Biochemist: The target is a DALR anticodon binding domain-containing protein from the zebra mussel, Dreissena polymorpha, possibly just one domain of it.

Target sequence: MYNCARLATLFEHFQQAVLDGTYPDLPELEEVDFSMLKEEQEWELLFAYVATFPDLVKQTVEDFITAGSVAVSINTHKVCQMLGTLCRCLSSYYSRFHILGESRDHLYPQMFARLYLLKAVHQVMVNSLHLLGITPQNQL

Starting nanobody: QVQLQESGGGLVQAGGSLRLSCAVSGIILDFGARYWYRQAPGKQRELVAIIAYNGLSRYADSAKGRFTISRDNTKNTVYLQMDNLKPEDTAVYYCNARDGDEHYWGQGTQVTVSS

The predicted pose of the binder on its target:
Amino acid sequence: MYNCARLATLFEHFQQAVLDGTYPDLPELEEVDFSMLKEEQEWELLFAYVATFPDLVKQTVEDFITAGSVAVSINTHKVCQMLGTLCRCLSSYYSRFHILGESRDHLYPQMFARLYLLKAVHQVMVNSLHLLGITPQNQL
Amino acid sequence: QVQLQESGGGLVQAGGSLRLSCAVSGIILDFGARYWYRQAPGKQRELVAIIAYNGLSRYADSAKGRFTISRDNTKNTVYLQMDNLKPEDTAVYYCNARDGDEHYWGQGTQVTVSS
């Protein structure tokens, strides 16, 4: 829950900086150079959590349909465990790297790739909370 | 308990190929990513490749175009196909899996590429 609010605040700060003229706006997703994600923590966020999440959701829904409350409880535990480890991975990453860095042209491609990665991570966290029946906090 | 067992290493001449396997057993998040690392003598362990549950993969620059990571989710096994091997690929290769905050490593398999 901390991390949802932290990411929402990050995106708000970026948007304020765009309005202030500090940064250019985000390019379209198709224009982003994701090869700029070079850190091992960025690879883990993308491949262990973002890319994996649709399969976890699919399995959870299928277990709802085919099995009783015991199967649902077991898969809910897997979602909780995934969310917990994702939050710790994100906290470590966020503490090590300045996402919104200096206003320099050669630094923007990495900043854009990181912002899109973190938007995807935020969506995984929001969807995980909805799957668990927990409303994300929007006011932080 | 989680166990990882690498196999398929050995001695090969430059330009040759090897296929590494890593069988994973125990209770872990079966939707997690799988990793191949390597460590050459006197050097730090480095990430070579990563693969998501759905097969999406990415490679270190040193491996691009020559190595292919794959996985068989029904056997809980991950593979590293290594082609056009070079002497600088000589290292102990490790697979890695994560379950929660725990990092699980195999014992490693030696790959030696002779010139």

Where is the site?

Structural biologist: On a mostly helical surface, with target Trp43 and Phe47 amid acidic Glu40, Glu44 and Asp55, and another stretch running from Lys78 to Arg88. Numbering is sequential along each chain, without an antibody scheme. All structures and binding outcomes here are computed, not measured.

Biochemist: Suppose the nanobody gets F31D and R58K. What happens to binding?

Structural biologist: Predicted binding decreases. Binder Phe31 lay against target Thr52, Asp55, Leu56 and Gln59, while binder Arg58 rested on target Trp43 and Phe47 and hydrogen-bonded to the backbone of Ser35 and Leu37. Now no reliable pose emerges. An acid near target Asp55 may be unwelcome, but either edit could be responsible.

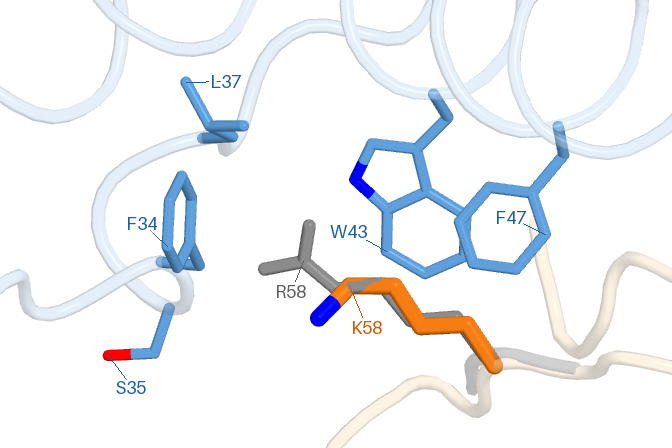
R58K near target Ser35, Leu37, Trp43 and Phe47, with old side chains gray, new ones orange and target residues blue. Here and below, any dashes link polar atoms that lie close in one sampled model; a bond that most other predictions lack is treated as absent in the text.

Biochemist: What if we go with Y59M and D101Y?

Structural biologist: Predicted binding improves, making this the current lead. In CDR3, binder residue 101 trades a salt bridge with target Arg88 for packing across Gly84, Thr85 and Arg88. That broader coverage plausibly helps, since binder residue 59 only grazes target Trp43 either way, though the edits aren't separated.

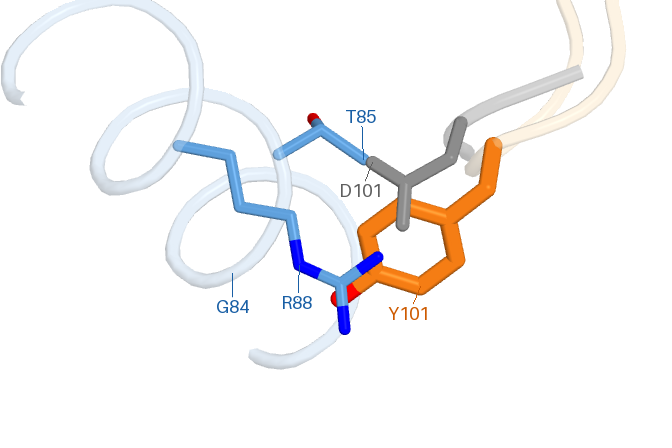
D101Y beside target Gly84, Thr85 and Arg88.

Biochemist: Is binding lower or higher after G100T and Y101N?

Structural biologist: Lower, in the prediction. Binder Thr100 meets target Thr85 and makes a backbone hydrogen bond with Arg88, but binder Asn101 hardly reaches Arg88. Losing the ring probably outweighs the gain.

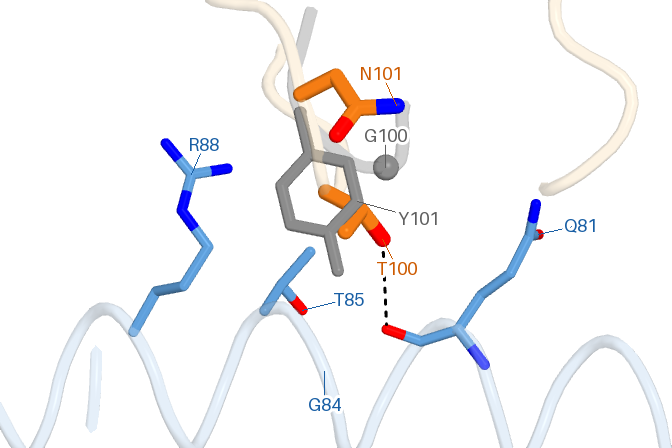
G100T and Y101N near target Gln81, Thr85 and Arg88.

Biochemist: Tell me plainly whether G100R with Y101K helps or harms.

Structural biologist: It harms predicted binding badly. The tyrosine's packing goes, and the binder has no convincing placement. The added positive charges may be repelled by target Arg88.

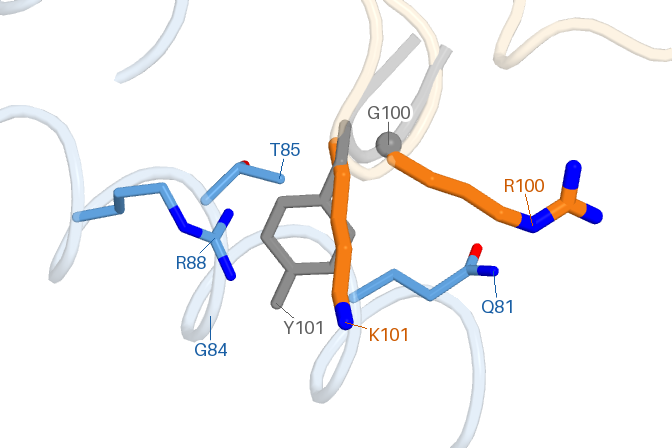
G100R and Y101K near target Thr85 and Arg88.

Biochemist: With F31L, would you call the binder stronger or weaker?

Structural biologist: Stronger, as modelled, and it becomes the current lead. In CDR1, binder Leu31 contacts target Leu56 and Gln59 just as phenylalanine did. The smaller hydrophobic side chain may fit more easily, but the contacts don't show why.

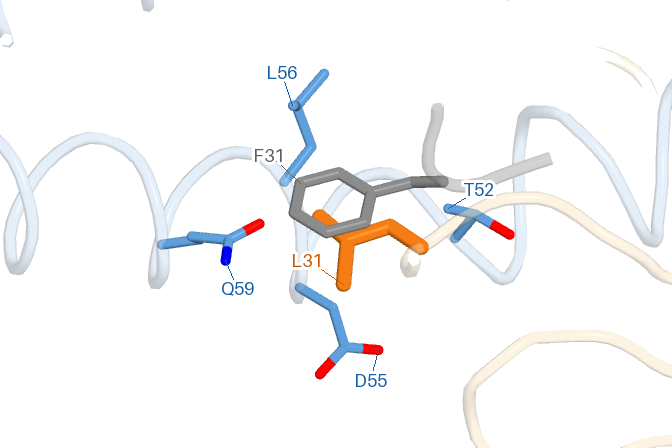
F31L beside target Leu56 and Gln59.

Biochemist: Suppose we introduce S57G and R58Y. What happens?

Structural biologist: Computed binding decreases. In CDR2, binder Tyr58 still lies on target Trp43 and Phe47 but lacks arginine's hydrogen bonds, and residue 57 stays peripheral. Despite some new contacts elsewhere, binder Asp61 loses its salt bridge to target Lys38, and binder Leu47 leaves target Glu40. The ring may shift the binder.

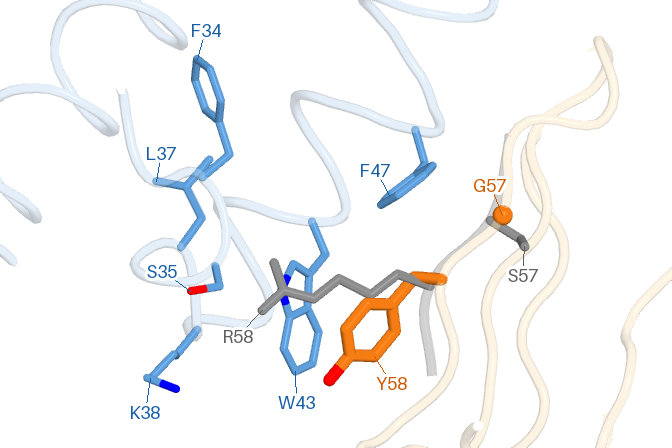
S57G and R58Y near target Lys38, Trp43 and Phe47.

Biochemist: And if we go with G100S and Y101R?

Structural biologist: Predicted binding gets weaker. Binder Ser100 touches target Gln81 and forms a backbone hydrogen bond with Arg88, but binder Arg101 finds no lasting partner. Again, the missing tyrosine is the likely cost.

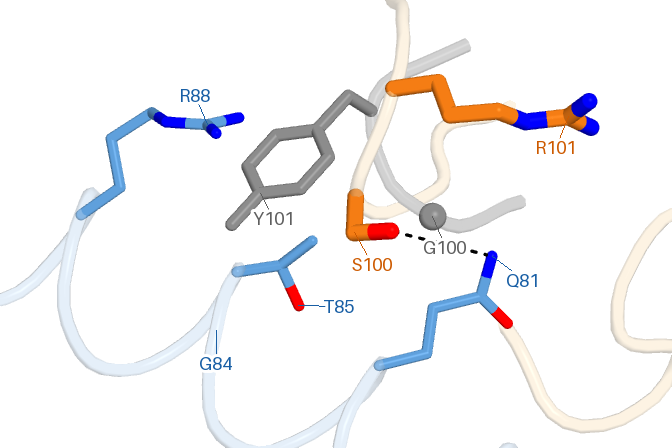
G100S and Y101R near target Gln81 and Arg88.

Biochemist: Lower or higher after Y35E and I50P?

Structural biologist: Predicted to be much lower, with no dependable pose. Binder Ile50 sat on target Trp43 and Phe47, and proline could distort its strand. Binder Tyr35 only brushed target Glu44 and Ala48, but glutamate there could be repelled by Glu44.

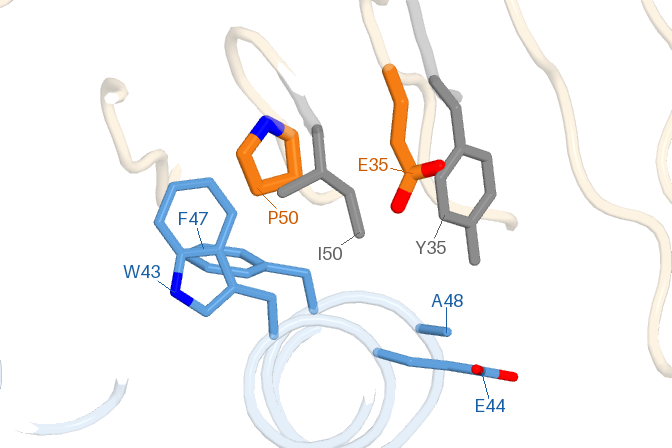
Y35E and I50P near target Trp43, Glu44 and Phe47.

Biochemist: Does L29F help or harm?

Structural biologist: Neither, really, in the prediction, so the current lead stands. Binder residue 29 leans on target Lys78 either way, suggesting that both hydrophobic shapes suit the lysine's carbon chain.

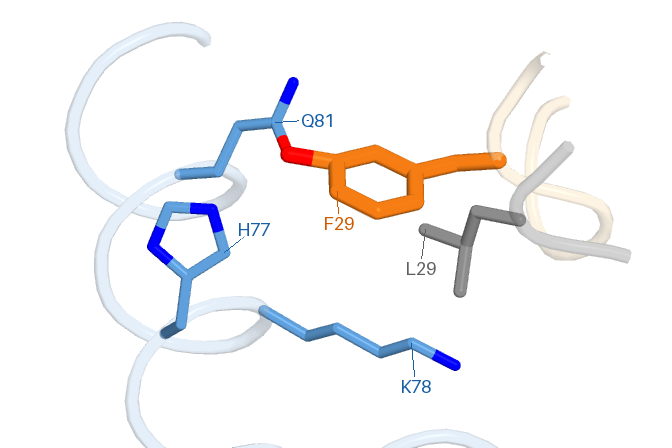
L29F beside target Lys78.

Biochemist: Would L29Y with Y35D make a stronger or weaker binder?

Structural biologist: Far weaker, as computed. Binder residue 29 moves from target Lys78 to Met82, binder Asp35 holds no stable contact, and binder Leu47 comes off target Glu40. An acid near target Glu44 is again suspect, though the new tyrosine could contribute.

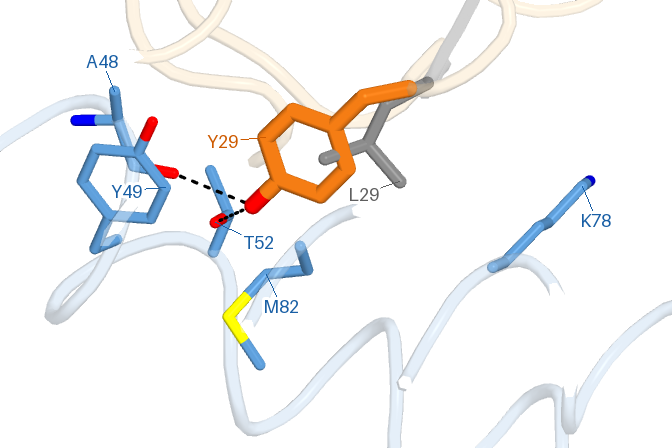
L29Y near target Lys78 and Met82, with the old binder laid onto the new pose.

Biochemist: Suppose we introduce S57G and R58N. What happens?

Structural biologist: Predicted binding increases, and both edits join the current lead. Binder Asn58 keeps the packing on target Trp43 and Phe47, so arginine's hydrogen bonds appear dispensable. Gly57, still marginal, also accompanied Tyr58, so asparagine outperforms tyrosine here, perhaps by being compact. Glycine's own contribution is unknown.

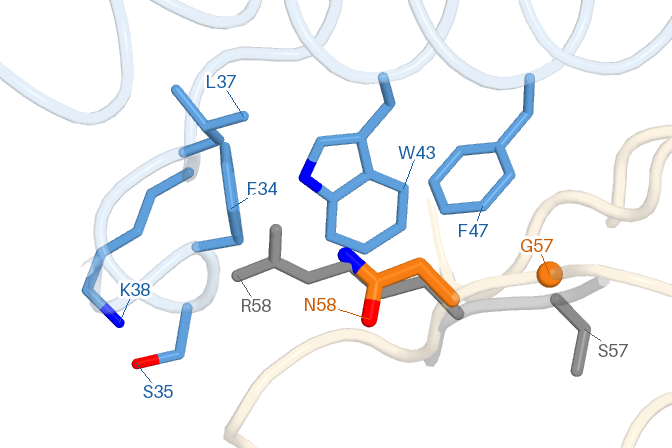
S57G and R58N near target Trp43 and Phe47.

Biochemist: What if we go with I28T and L29F?

Structural biologist: Predicted binding is roughly unchanged, and neither is kept. Binder residue 28 has no consistent contact before or after. Binder Phe29 reaches target Gln81 as well as Lys78, without evident benefit.

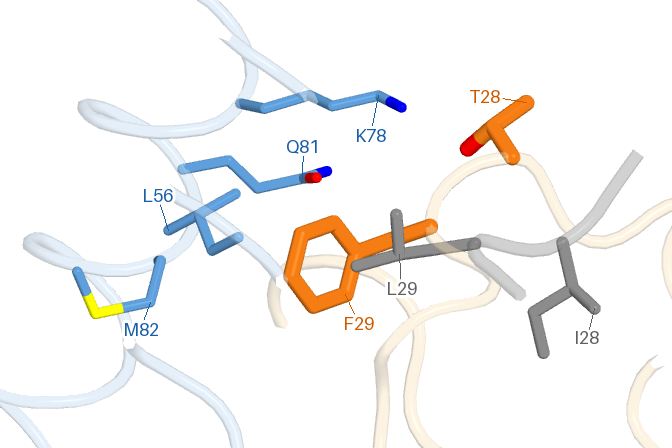
I28T and L29F near target Lys78 and Gln81.

Biochemist: Lower or higher after I50L?

Structural biologist: Much lower, the prediction says. Binder Leu50 still meets target Trp43 and Phe47, but binder Leu56 loses target Phe47 and binder Tyr101 loses target Thr85. Leucine and isoleucine differ only in branching, so exact shape seems to govern how the binder seats.

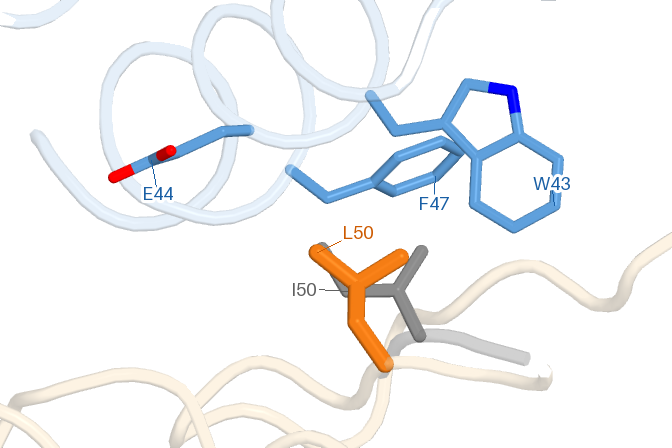
I50L beside target Trp43 and Phe47.

Biochemist: Does A33E with G57D help or harm?

Structural biologist: It harms modelled binding severely, leaving no credible pose. Binder Ala33 fitted against target Ala48, where glutamate would probably be crowded and near target Glu44. Binder Asp57, replacing a glycine at the edge of target Phe47, may share the blame.

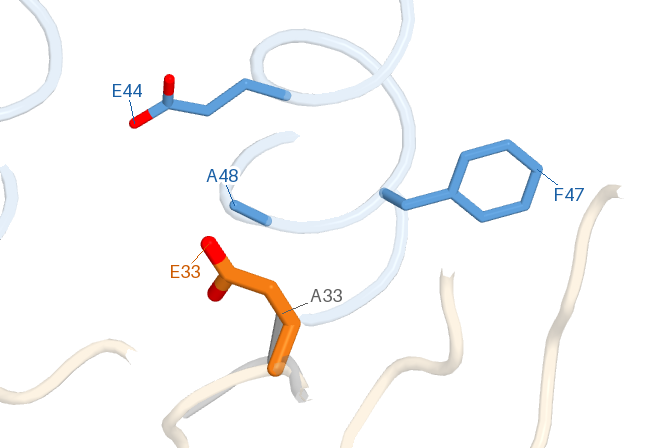
A33E near target Glu44, Phe47 and Ala48.

Biochemist: With I28T alone, stronger or weaker?

Structural biologist: Predicted weaker, even though binder Thr28 gains a backbone hydrogen bond with target Lys78 where isoleucine had no regular partner. The contacts explain neither this nor why the edit was tolerated alongside L29F.

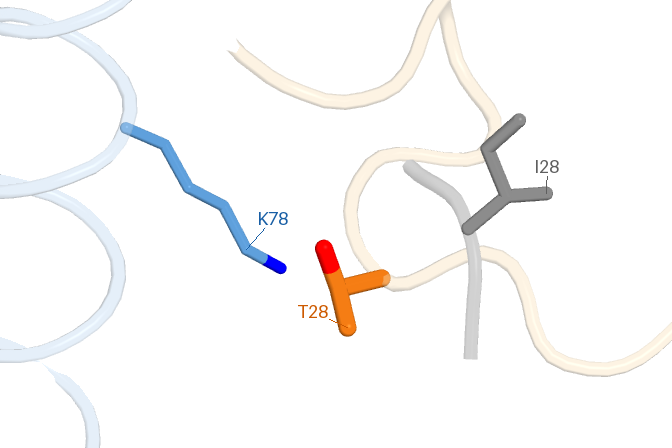
I28T beside target Lys78.

Biochemist: Suppose we introduce R98L. What happens?

Structural biologist: Computed binding decreases. Binder Arg98 in CDR3 formed a salt bridge with target Glu44. Leucine touches target Tyr49 instead, and binder Tyr35 hydrogen-bonds to that glutamate, but these apparently cannot replace the charge pair.

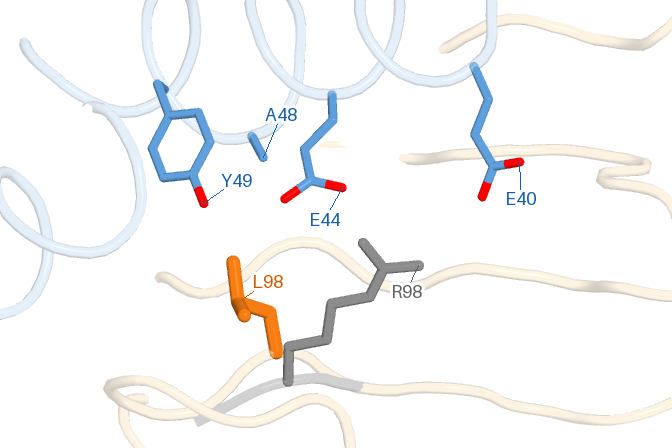
R98L near target Glu44 and Tyr49.

Biochemist: And if we go with Y53W and G100D?

Structural biologist: Predicted binding gets weaker. Binder Trp53 spreads beyond target Asp55 onto Thr52 and Leu56, while binder Asp100 gains target Thr85 and a backbone hydrogen bond with Arg88. However, binder Ala52 and Leu56 lose target Phe47, and binder Leu31 loses target Leu56. The added bulk may displace more useful packing.

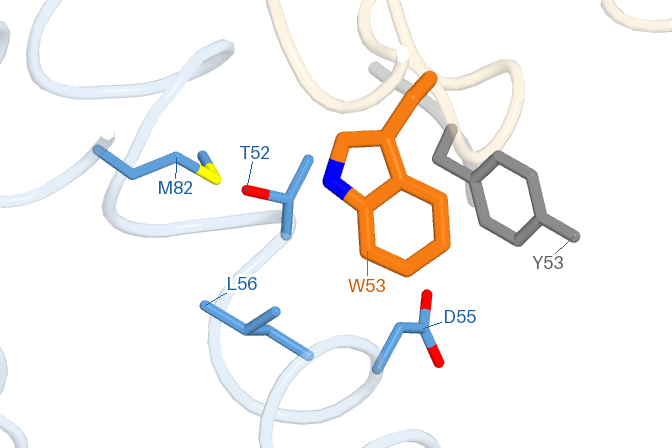
Y53W near target Thr52, Asp55 and Leu56.

Biochemist: Which design comes out best overall?

Structural biologist: The one carrying F31L, S57G, R58N, Y59M and D101Y. It is predicted to bind far better than the start, with moderate confidence in its interface.

Final sequence: QVQLQESGGGLVQAGGSLRLSCAVSGIILDLGARYWYRQAPGKQRELVAIIAYNGLGNMADSAKGRFTISRDNTKNTVYLQMDNLKPEDTAVYYCNARDGYEHYWGQGTQVTVSS

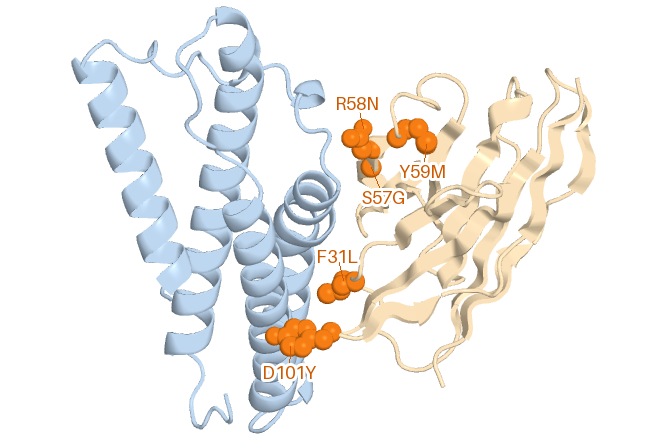
The whole final complex, with the target pale blue, the binder pale orange and side chains that differ from the start as orange spheres.

Biochemist: So what does this target want from a binder?

Structural biologist: The predictions favor well-fitted packing on target Trp43 and Phe47, supplied by binder Ile50 and Asn58 with help from Leu47, Ala52 and Leu56. Isoleucine's shape at 50 matters especially. They also favor binder leucine at 31 against target Asp55 and Leu56, leucine or phenylalanine at 29 against target Lys78, and tyrosine at 101 across target Gly84, Thr85 and Arg88.

Among polar contacts, they favor binder Arg98 paired with target Glu44. The best model also has binder Tyr37 hydrogen-bonded to target Glu40 and binder Asp61 paired with target Lys38, though neither position is varied.

They disfavor I50L, R98L and I28T on its own. Judging only from paired edits, they also argue against acids at binder positions 31, 33 and 35, positive charges at 100 and 101, replacing Gly100, and larger rings at 53 or 58. Added contacts seem worth little when the packing around target Trp43 and Phe47 is disturbed.